# A nanobody against a streptococcal DUF2187 domain-containing protein

The target is a DUF2187 domain-containing protein from Streptococcus.

Target sequence: MNLTIKAGDYVKVLRNGEFHNIVQVKRIYGSVIETTHGIYNADTLASRINKTCIISGVVTWEDFHG

Starting nanobody sequence: QVQLVESGGGMVQPGGSLRLSCAASGFTGKPLGSSWVRRAPGKGPEWVSTISYDGSNIYYADSVKGRFTISRDNAKNTLYLQMNSLKPEDTALYYCARMEYDEEEATVHIYWGQGTQVTVSS

The predicted pose of the binder on its target:
Amino acid sequence: MNLTIKAGDYVKVLRNGEFHNIVQVKRIYGSVIETTHGIYNADTLASRINKTCIISGVVTWEDFHG
Amino acid sequence: QVQLVESGGGMVQPGGSLRLSCAASGFTGKPLGSSWVRRAPGKGPEWVSTISYDGSNIYYADSVKGRFTISRDNAKNTLYLQMNSLKPEDTALYYCARMEYDEEEATVHIYWGQGTQVTVSS
Repeated sequence: MNLTIKAGDYVKVLRNGEFHNIVQVKRIYGSVIETTHGIYNADTLASRINKTCIISGVVTWEDFHG
Repeated sequence: QVQLVESGGGMVQPGGSLRLSCAASGFTGKPLGSSWVRRAPGKGPEWVSTISYDGSNIYYADSVKGRFTISRDNAKNTLYLQMNSLKPEDTALYYCARMEYDEEEATVHIYWGQGTQVTVSS
């Protein structure tokens, strides 16, 4: 199953492996993902400032709930 | 088309070791980092480890830190997970994930394999 992350998307952030918040992607350029609450590195999906905060593959992991 | 094929799973006793591999082919975007994610019976997906494309940034879930080692060989387009000191709790279907950047669409793509089963039991 394949997913994309693009401007406008809402993504789930884990902190230390546990749910932390949901942020909206503002724009992506190269490996930089700018969000409403921080900048993430697309290479690792980790926050630049707090490496314990990681974008989960949020759509895949949660979008099957009906 | 991007394809990811995991291998190296199997049955092992507690305390044993396994090495998982994930071979990538057919990718067309700018390669980014890769991850291992596992799904235990009756549970949701659990992130295990992530490595950046150049290998300079490596992260582990607390539950595997010190026991698992992620690595990659970019010449072979292959991702590895060395699992030592295995516990029954590590029993799961292990998936690799690969990120790529599509510069034309300004989009990050995440690709997943079919998974390889790891079973730790006496």

All structures and outcomes here are predicted rather than measured, and real binding may differ.

## Ala106Gly

With Ala106Gly in the nanobody's CDR3, the modelled interface deteriorates. Ala106 only grazes target Ile5, Lys6 and Ile28, yet without its methyl group the nanobody cannot be placed reliably on the target. Such light contacts do not explain the loss. The starting design remains the parent sequence.

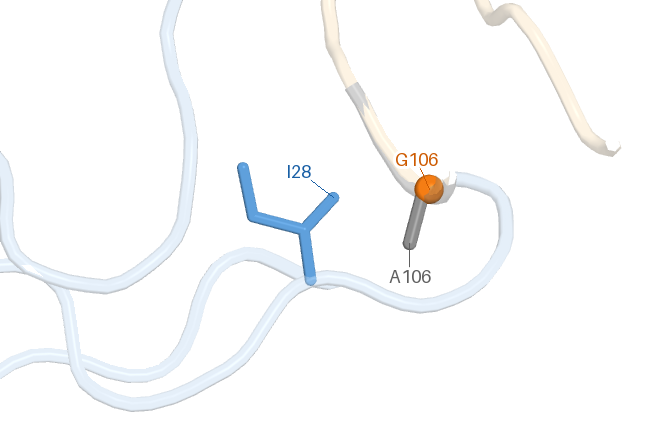
Ala106Gly beside target Ile28, with the old side chain in gray, the new residue in orange and the target in blue. These views use one predicted model apiece and draw its polar contacts as dashes; the description keeps to bonds found in a majority of the models.

## Tyr53Gly/Ala106Gly

Combining Tyr53Gly in CDR2 with Ala106Gly also makes the modelled interface deteriorate. In the parent sequence, the backbone of Tyr53 hydrogen-bonds to target Asp43. The variant has no dependable binding geometry, so the fate of that bond is unknown. Neither replacement is kept.

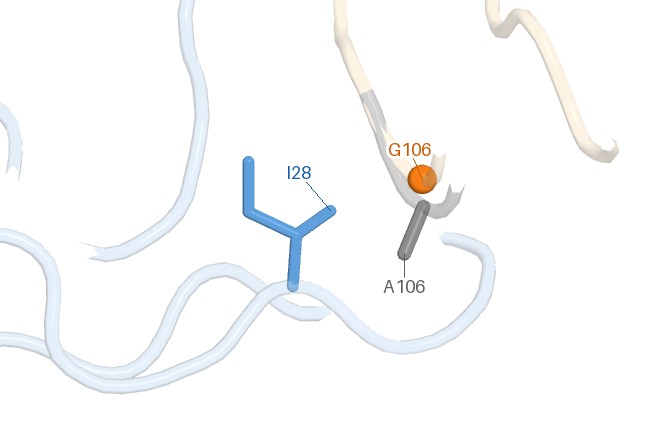
The Ala106Gly replacement of the double variant, with target Ile28.

## Tyr53Gly

The modelled interface deteriorates with Tyr53Gly alone as well. Glycine could in principle make the same backbone hydrogen bond to target Asp43, but the variant's placement is too uncertain to tell. Each glycine is therefore unfavorable on its own in the starting sequence, which stays the parent.

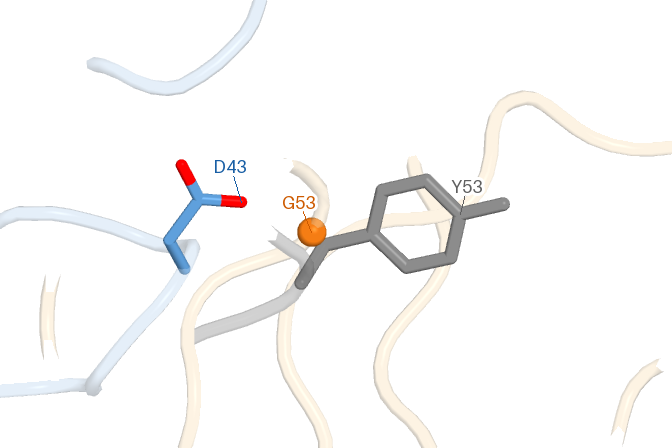
Tyr53Gly beside target Asp43.

## Ser52Thr/Ile110Val

Ser52Thr in CDR2 and Ile110Val in CDR3 together cause the modelled interface to deteriorate. Ser52 brushes target Asp43 and Thr44, while Ile110 pairs its backbone with target Leu3 and rests against Leu3 and Ile5. No reliable complex emerges. Either the added methyl group at 52 or the shorter side chain at 110 could be responsible, and both replacements are discarded.

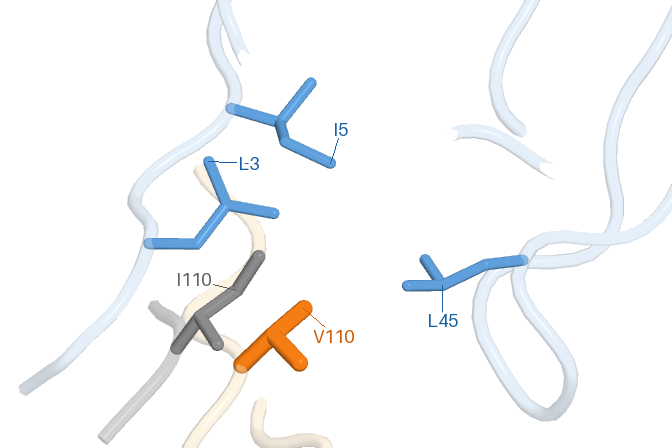
Ile110Val with target Leu3, Ile5 and Leu45.

## Thr107Ile

Thr107Ile in CDR3 leaves the modelled interface essentially unchanged. Isoleucine lies against target Thr4 just as threonine does, although nanobody Trp112 loses contact with target Trp61. Both side chains are β-branched, and their equivalence suggests that the hydroxyl group is dispensable here. The parent sequence retains threonine.

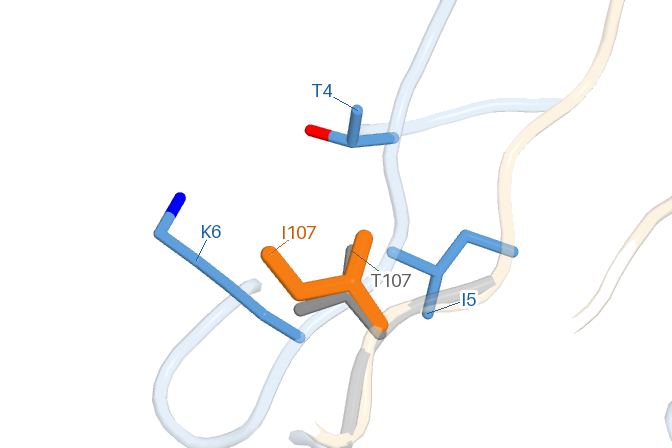
Thr107Ile alongside target Thr4, Ile5 and Lys6.

## Leu32Ser/His109Thr

With Leu32Ser in CDR1 and His109Thr in CDR3, the modelled interface improves greatly. Leu32 presses against target Ala42 and Asp43, whereas the smaller serine only skims Asp43. His109 rests on target Thr4, whereas threonine hydrogen-bonds to it and contacts Asn2 on the same strand.

Elsewhere, nanobody Asp62 meets target Asn16, Met99 reaches target Asp43, and Tyr101 gains a hydrogen bond to the backbone of target Ser31. The backbones of nanobody Gly33 and Tyr53 lose their bonds to the Asp43 side chain, and Tyr59 leaves target Thr44.

Serine may suit the acidic loop better than leucine does, and threonine may favor strand pairing, but their contributions cannot be separated. This variant becomes the parent sequence.

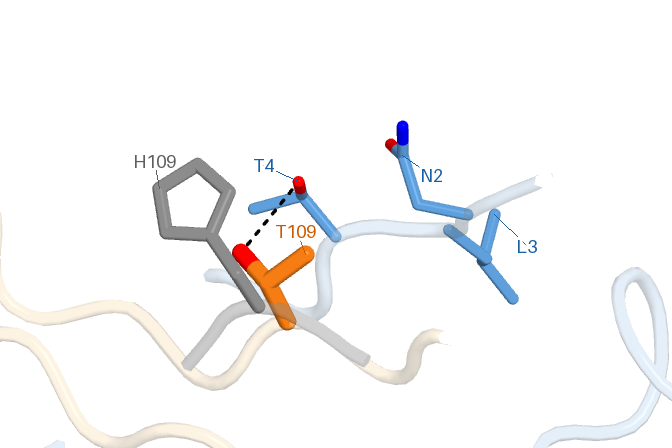
His109Thr opposite target Asn2, Leu3 and Thr4.

## Tyr101Leu

The CDR3 replacement Tyr101Leu makes the modelled interface deteriorate. Tyrosine fits against target Ile28, Ser31 and Ala42 and hydrogen-bonds to the backbone of Gly30 and Ser31. Leucine makes only glancing contacts there, probably because it lacks both the reach of the ring and a polar tip. Tyrosine stays.

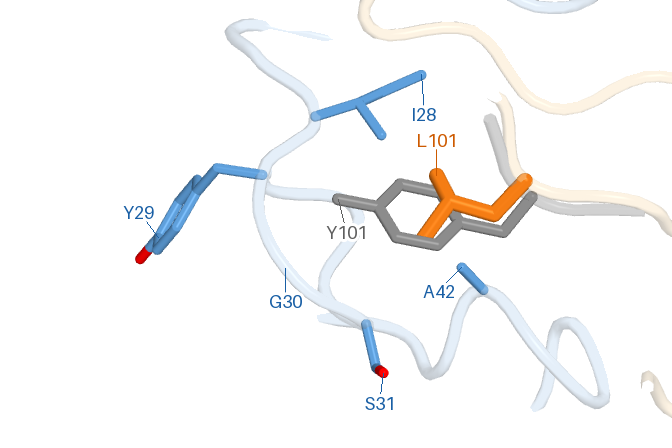
Tyr101Leu among target Ile28, Tyr29, Gly30, Ser31 and Ala42.

## Ile110Leu

The modelled interface deteriorates sharply with Ile110Leu. Leucine preserves the backbone pairing with target Leu3 and the contact with Ile5, but loses the contact with target Leu45. Because the two side chains are isomers, shape seems to matter more than hydrophobicity alone, and isoleucine's β-branch may also favor an extended backbone. The variant is set aside.

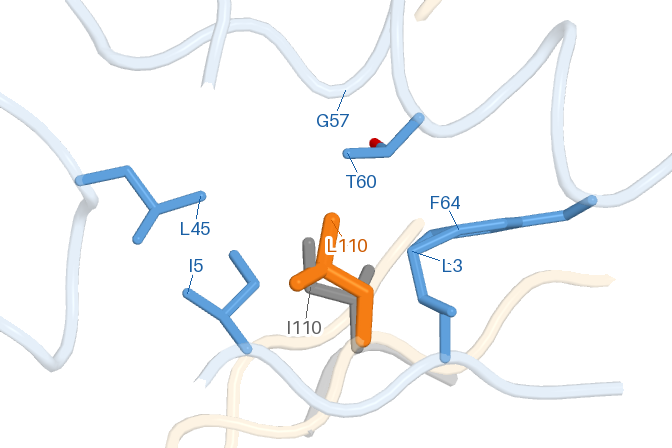
Ile110Leu with target residues including Leu3, Ile5 and Leu45.

## Thr109Tyr

After Thr109Tyr, the modelled interface holds about level. Tyrosine leans on target Thr4, giving up threonine's hydrogen bond and its contact with Asn2. Nanobody Ile110 gains contact with target Leu3, while Val108 loses target Ile28, Trp112 loses target Asn2, and Tyr101 loses its bond to target Ser31. The hydrogen bond from position 109 thus appears replaceable, though the parent sequence keeps threonine.

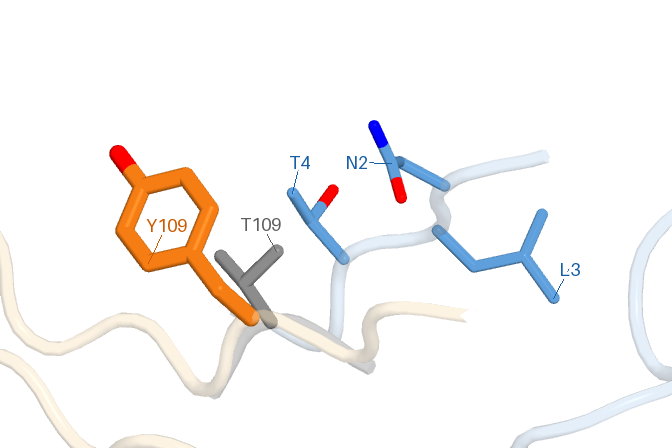
Thr109Tyr opposite target Asn2, Leu3 and Thr4.

## Ala106Gly in the Ser32/Thr109 background

When Ala106Gly is made in the current parent sequence, the modelled interface improves. Glycine, like alanine, sits at the very edge of target Ile5, Lys6 and Ile28, so the contacts offer no explanation. Backbone freedom may help CDR3 settle, but only in a suitable context, since the same replacement is unfavorable in the starting sequence. Gly106 is carried forward.

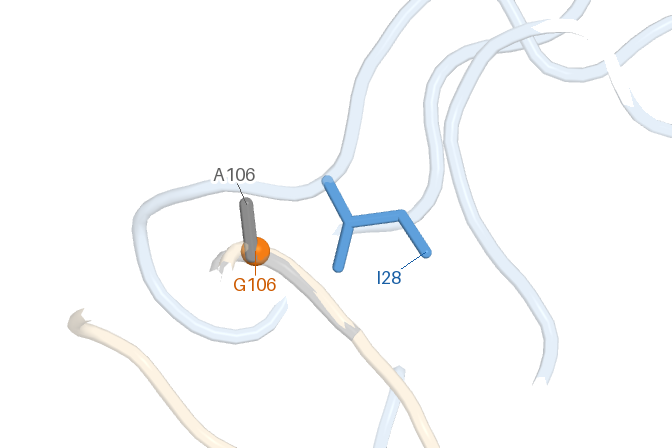
Ala106Gly near target Ile28.

## Met99Val

Met99Val in CDR3 brings a large deterioration of the modelled interface. Methionine stretches along target Asp43, Thr44 and Leu45, while valine reaches only Leu45. A long, flexible side chain can apparently follow this loop as a short, branched one cannot. Methionine is retained.

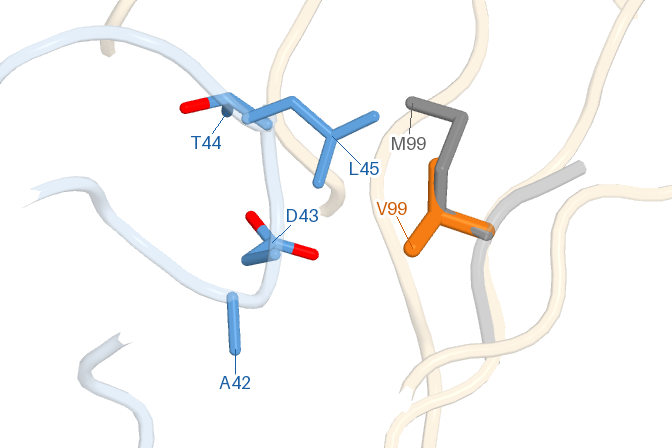
Met99Val beside target Ala42, Asp43, Thr44 and Leu45.

## Tyr53Gly in the Ser32/Gly106/Thr109 background

Introduced into this parent sequence, Tyr53Gly improves the modelled interface. Tyr53 by now has no persistent target contact, whereas glycine restores a backbone hydrogen bond to target Asp43. The backbone of nanobody Gly33 also switches its bond from the Asp43 backbone to the side chain.

Removing the ring plausibly lets the backbone NH groups gather around the carboxylate. The starting sequence already has these bonds, which may be why glycine offers no benefit there. Gly53 joins the parent sequence.

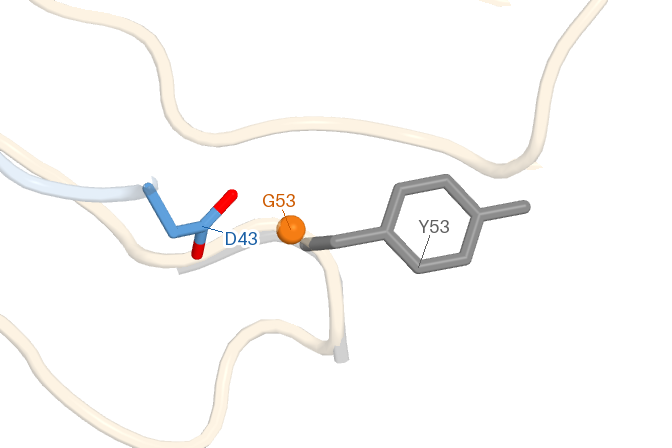
Tyr53Gly next to target Asp43.

## Ser52Thr/Thr107Asn

The modelled interface deteriorates severely with Ser52Thr/Thr107Asn. In the parent sequence, Ser52 lightly touches target Asp43 and Thr44, and Thr107 sits against target Thr4. The variant finds no convincing position on the target and is dropped. Both unfavorable pairs containing Ser52Thr cast suspicion on it, but neither isolates it.

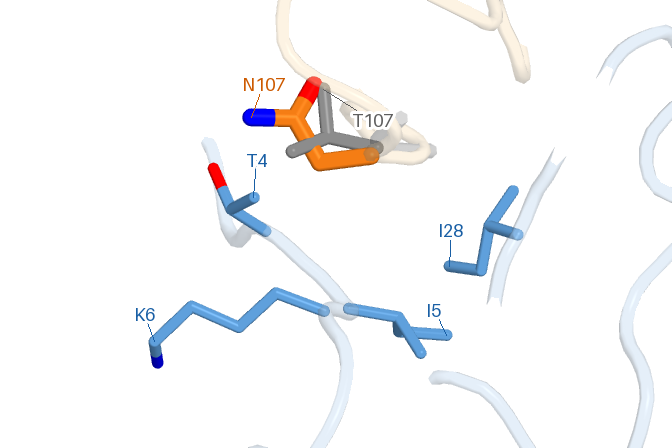
Thr107Asn with target Thr4, Ile5, Lys6 and Ile28.

## Met99Tyr/Thr107Phe

Met99Tyr/Thr107Phe adds aromatic rings to CDR3, and the modelled interface deteriorates markedly. The prediction is too uncertain to show what becomes of the contacts of Met99 with the target's Asp43–Leu45 loop, or of Thr107 with target Thr4. Crowding at either site is a possible cause. The parent sequence stands.

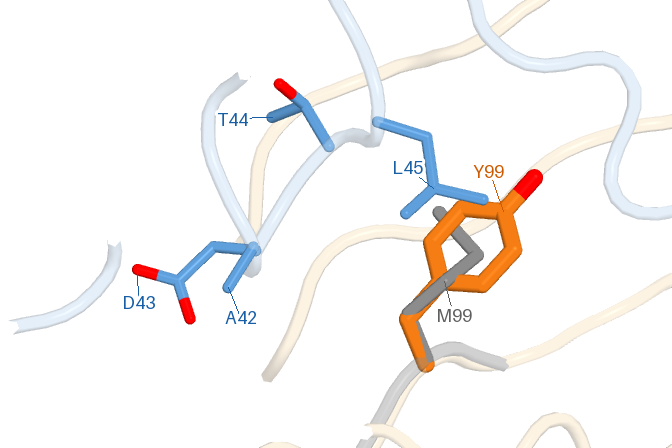
Met99Tyr beside target Ala42, Asp43, Thr44 and Leu45.

## Glu100His

Glu100His in CDR3 makes little difference to the modelled interface. Neither residue keeps a steady contact with the target, so the negative charge seems to contribute little, even though both neighboring nanobody residues are engaged. The replacement is not adopted.

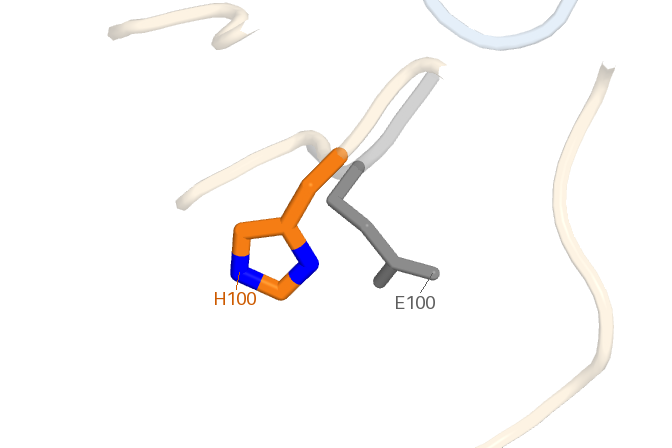
Glu100His, with no target residue near enough to be drawn.

## Ser56Gly

The modelled interface stays much the same with Ser56Gly in CDR2. Neither serine nor glycine engages the target consistently, and extra flexibility at this point in the loop brings no evident benefit. Serine remains.

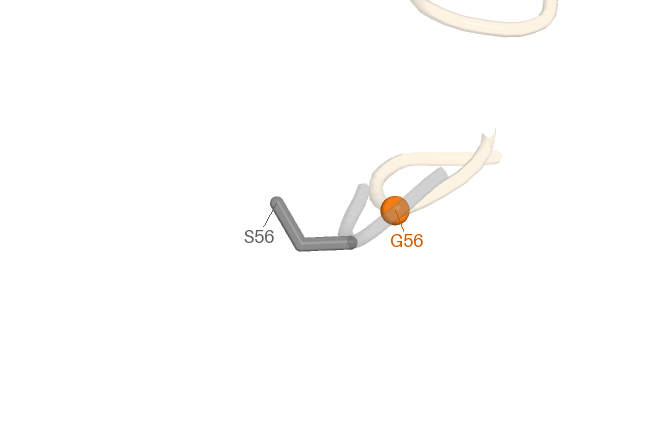
Ser56Gly, with no target residue close enough to appear.

## Tyr101Met

With Tyr101Met, the modelled interface deteriorates. Methionine keeps the contacts with target Ile28, Ser31 and Ala42 and adds Tyr29, but the hydrogen bonds to the backbone of Gly30 and Ser31 disappear. Together with the leucine variant, this suggests that nonpolar contact cannot substitute for the ring and its hydroxyl group. The parent sequence keeps Tyr101.

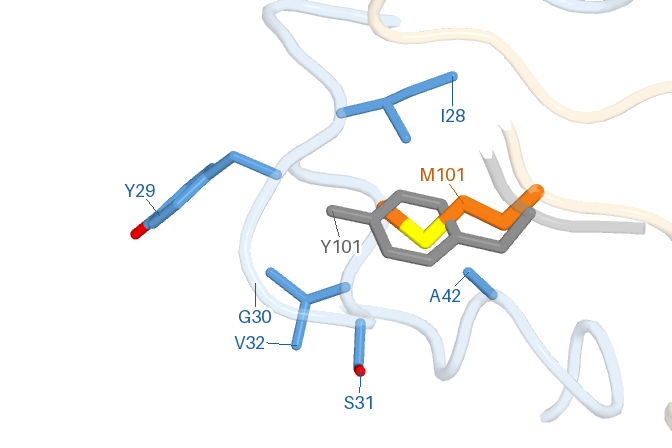
Tyr101Met with target Ile28 through Val32 and Ala42.

## Gly33Asp

Gly33Asp in CDR1 causes a steep deterioration of the modelled interface. The glycine backbone hydrogen-bonds to target Asp43, while the aspartate variant has no trustworthy placement. A new carboxylate would probably repel Asp43, and a side chain may also obstruct the close backbone approach. Glycine is kept.

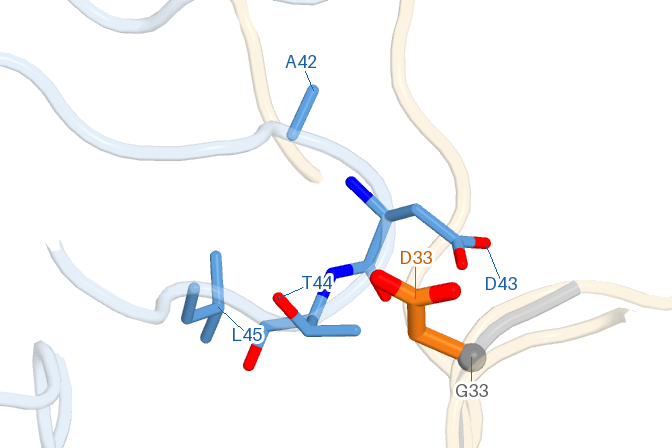
Gly33Asp, superimposed on the parent's pose, beside target Ala42, Asp43, Thr44 and Leu45.

## Thr107Tyr

The modelled interface deteriorates on making Thr107Tyr. Tyrosine maintains contact with target Thr4 and extends to Lys6, and nanobody Pro45 gains contact with target Val58. However, nanobody Val108 parts from target Ile33, and Thr109 loses its hydrogen bond to target Thr4. Since isoleucine is tolerated here, the bulkier ring may be unsettling its neighbors. The variant is not retained.

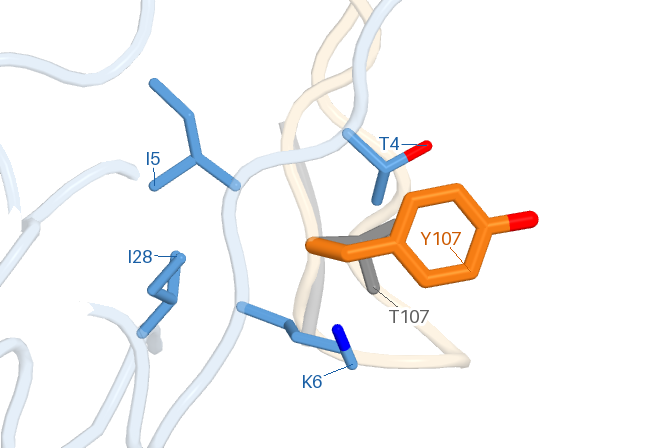
Thr107Tyr with target Thr4, Ile5, Lys6 and Ile28.

## Leu32Ser/Tyr53Gly/Ala106Gly/His109Thr

The best design overall carries Leu32Ser/Tyr53Gly/Ala106Gly/His109Thr. Its modelled interface improves greatly on that of the starting nanobody, although confidence in the predicted complex is only moderate.

Final nanobody sequence: QVQLVESGGGMVQPGGSLRLSCAASGFTGKPSGSSWVRRAPGKGPEWVSTISGDGSNIYYADSVKGRFTISRDNAKNTLYLQMNSLKPEDTALYYCARMEYDEEEGTVTIYWGQGTQVTVSS

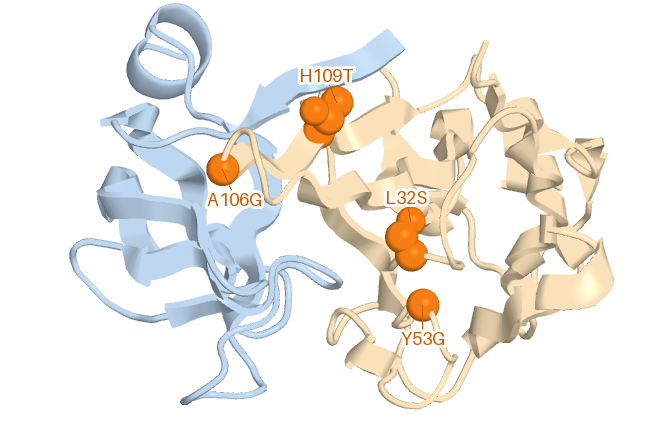
The whole final complex, with the target in pale blue, the nanobody in pale orange and the side chains that differ from the start as orange spheres.

## What the target wants from a binder

The predictions favor a binder strand running along the target's N-terminal strand, with the backbones of Val108, Ile110 and Trp112 paired to target Ile5, Leu3 and Met1, respectively. Isoleucine is strongly preferred to leucine at 110. Position 107 accepts the compact, β-branched threonine or isoleucine, and 109 accepts threonine or tyrosine. Nearby, Tyr101 supplies a ring against target Ile28 and hydrogen bonds to the backbone of target Gly30 and Ser31.

Around the target's Asp43 loop, the predictions favor flexible methionine at binder position 99 and glycines at 33 and 53, whose backbones bond to the aspartate. Nanobody Trp47, Thr50, Tyr59 and Asp62 extend the interface, although their preferences are untested. Ser32 and Thr109 are supported as a pair, and the glycines at 53 and 106 help only in backgrounds that already contain that pair, so a rejected replacement can merit another test once the parent changes.

The changes that the predictions advise against are an acidic side chain at binder position 33, valine at 99, a purely nonpolar substitute for Tyr101, a bulky ring at 107 and altered branching at 110.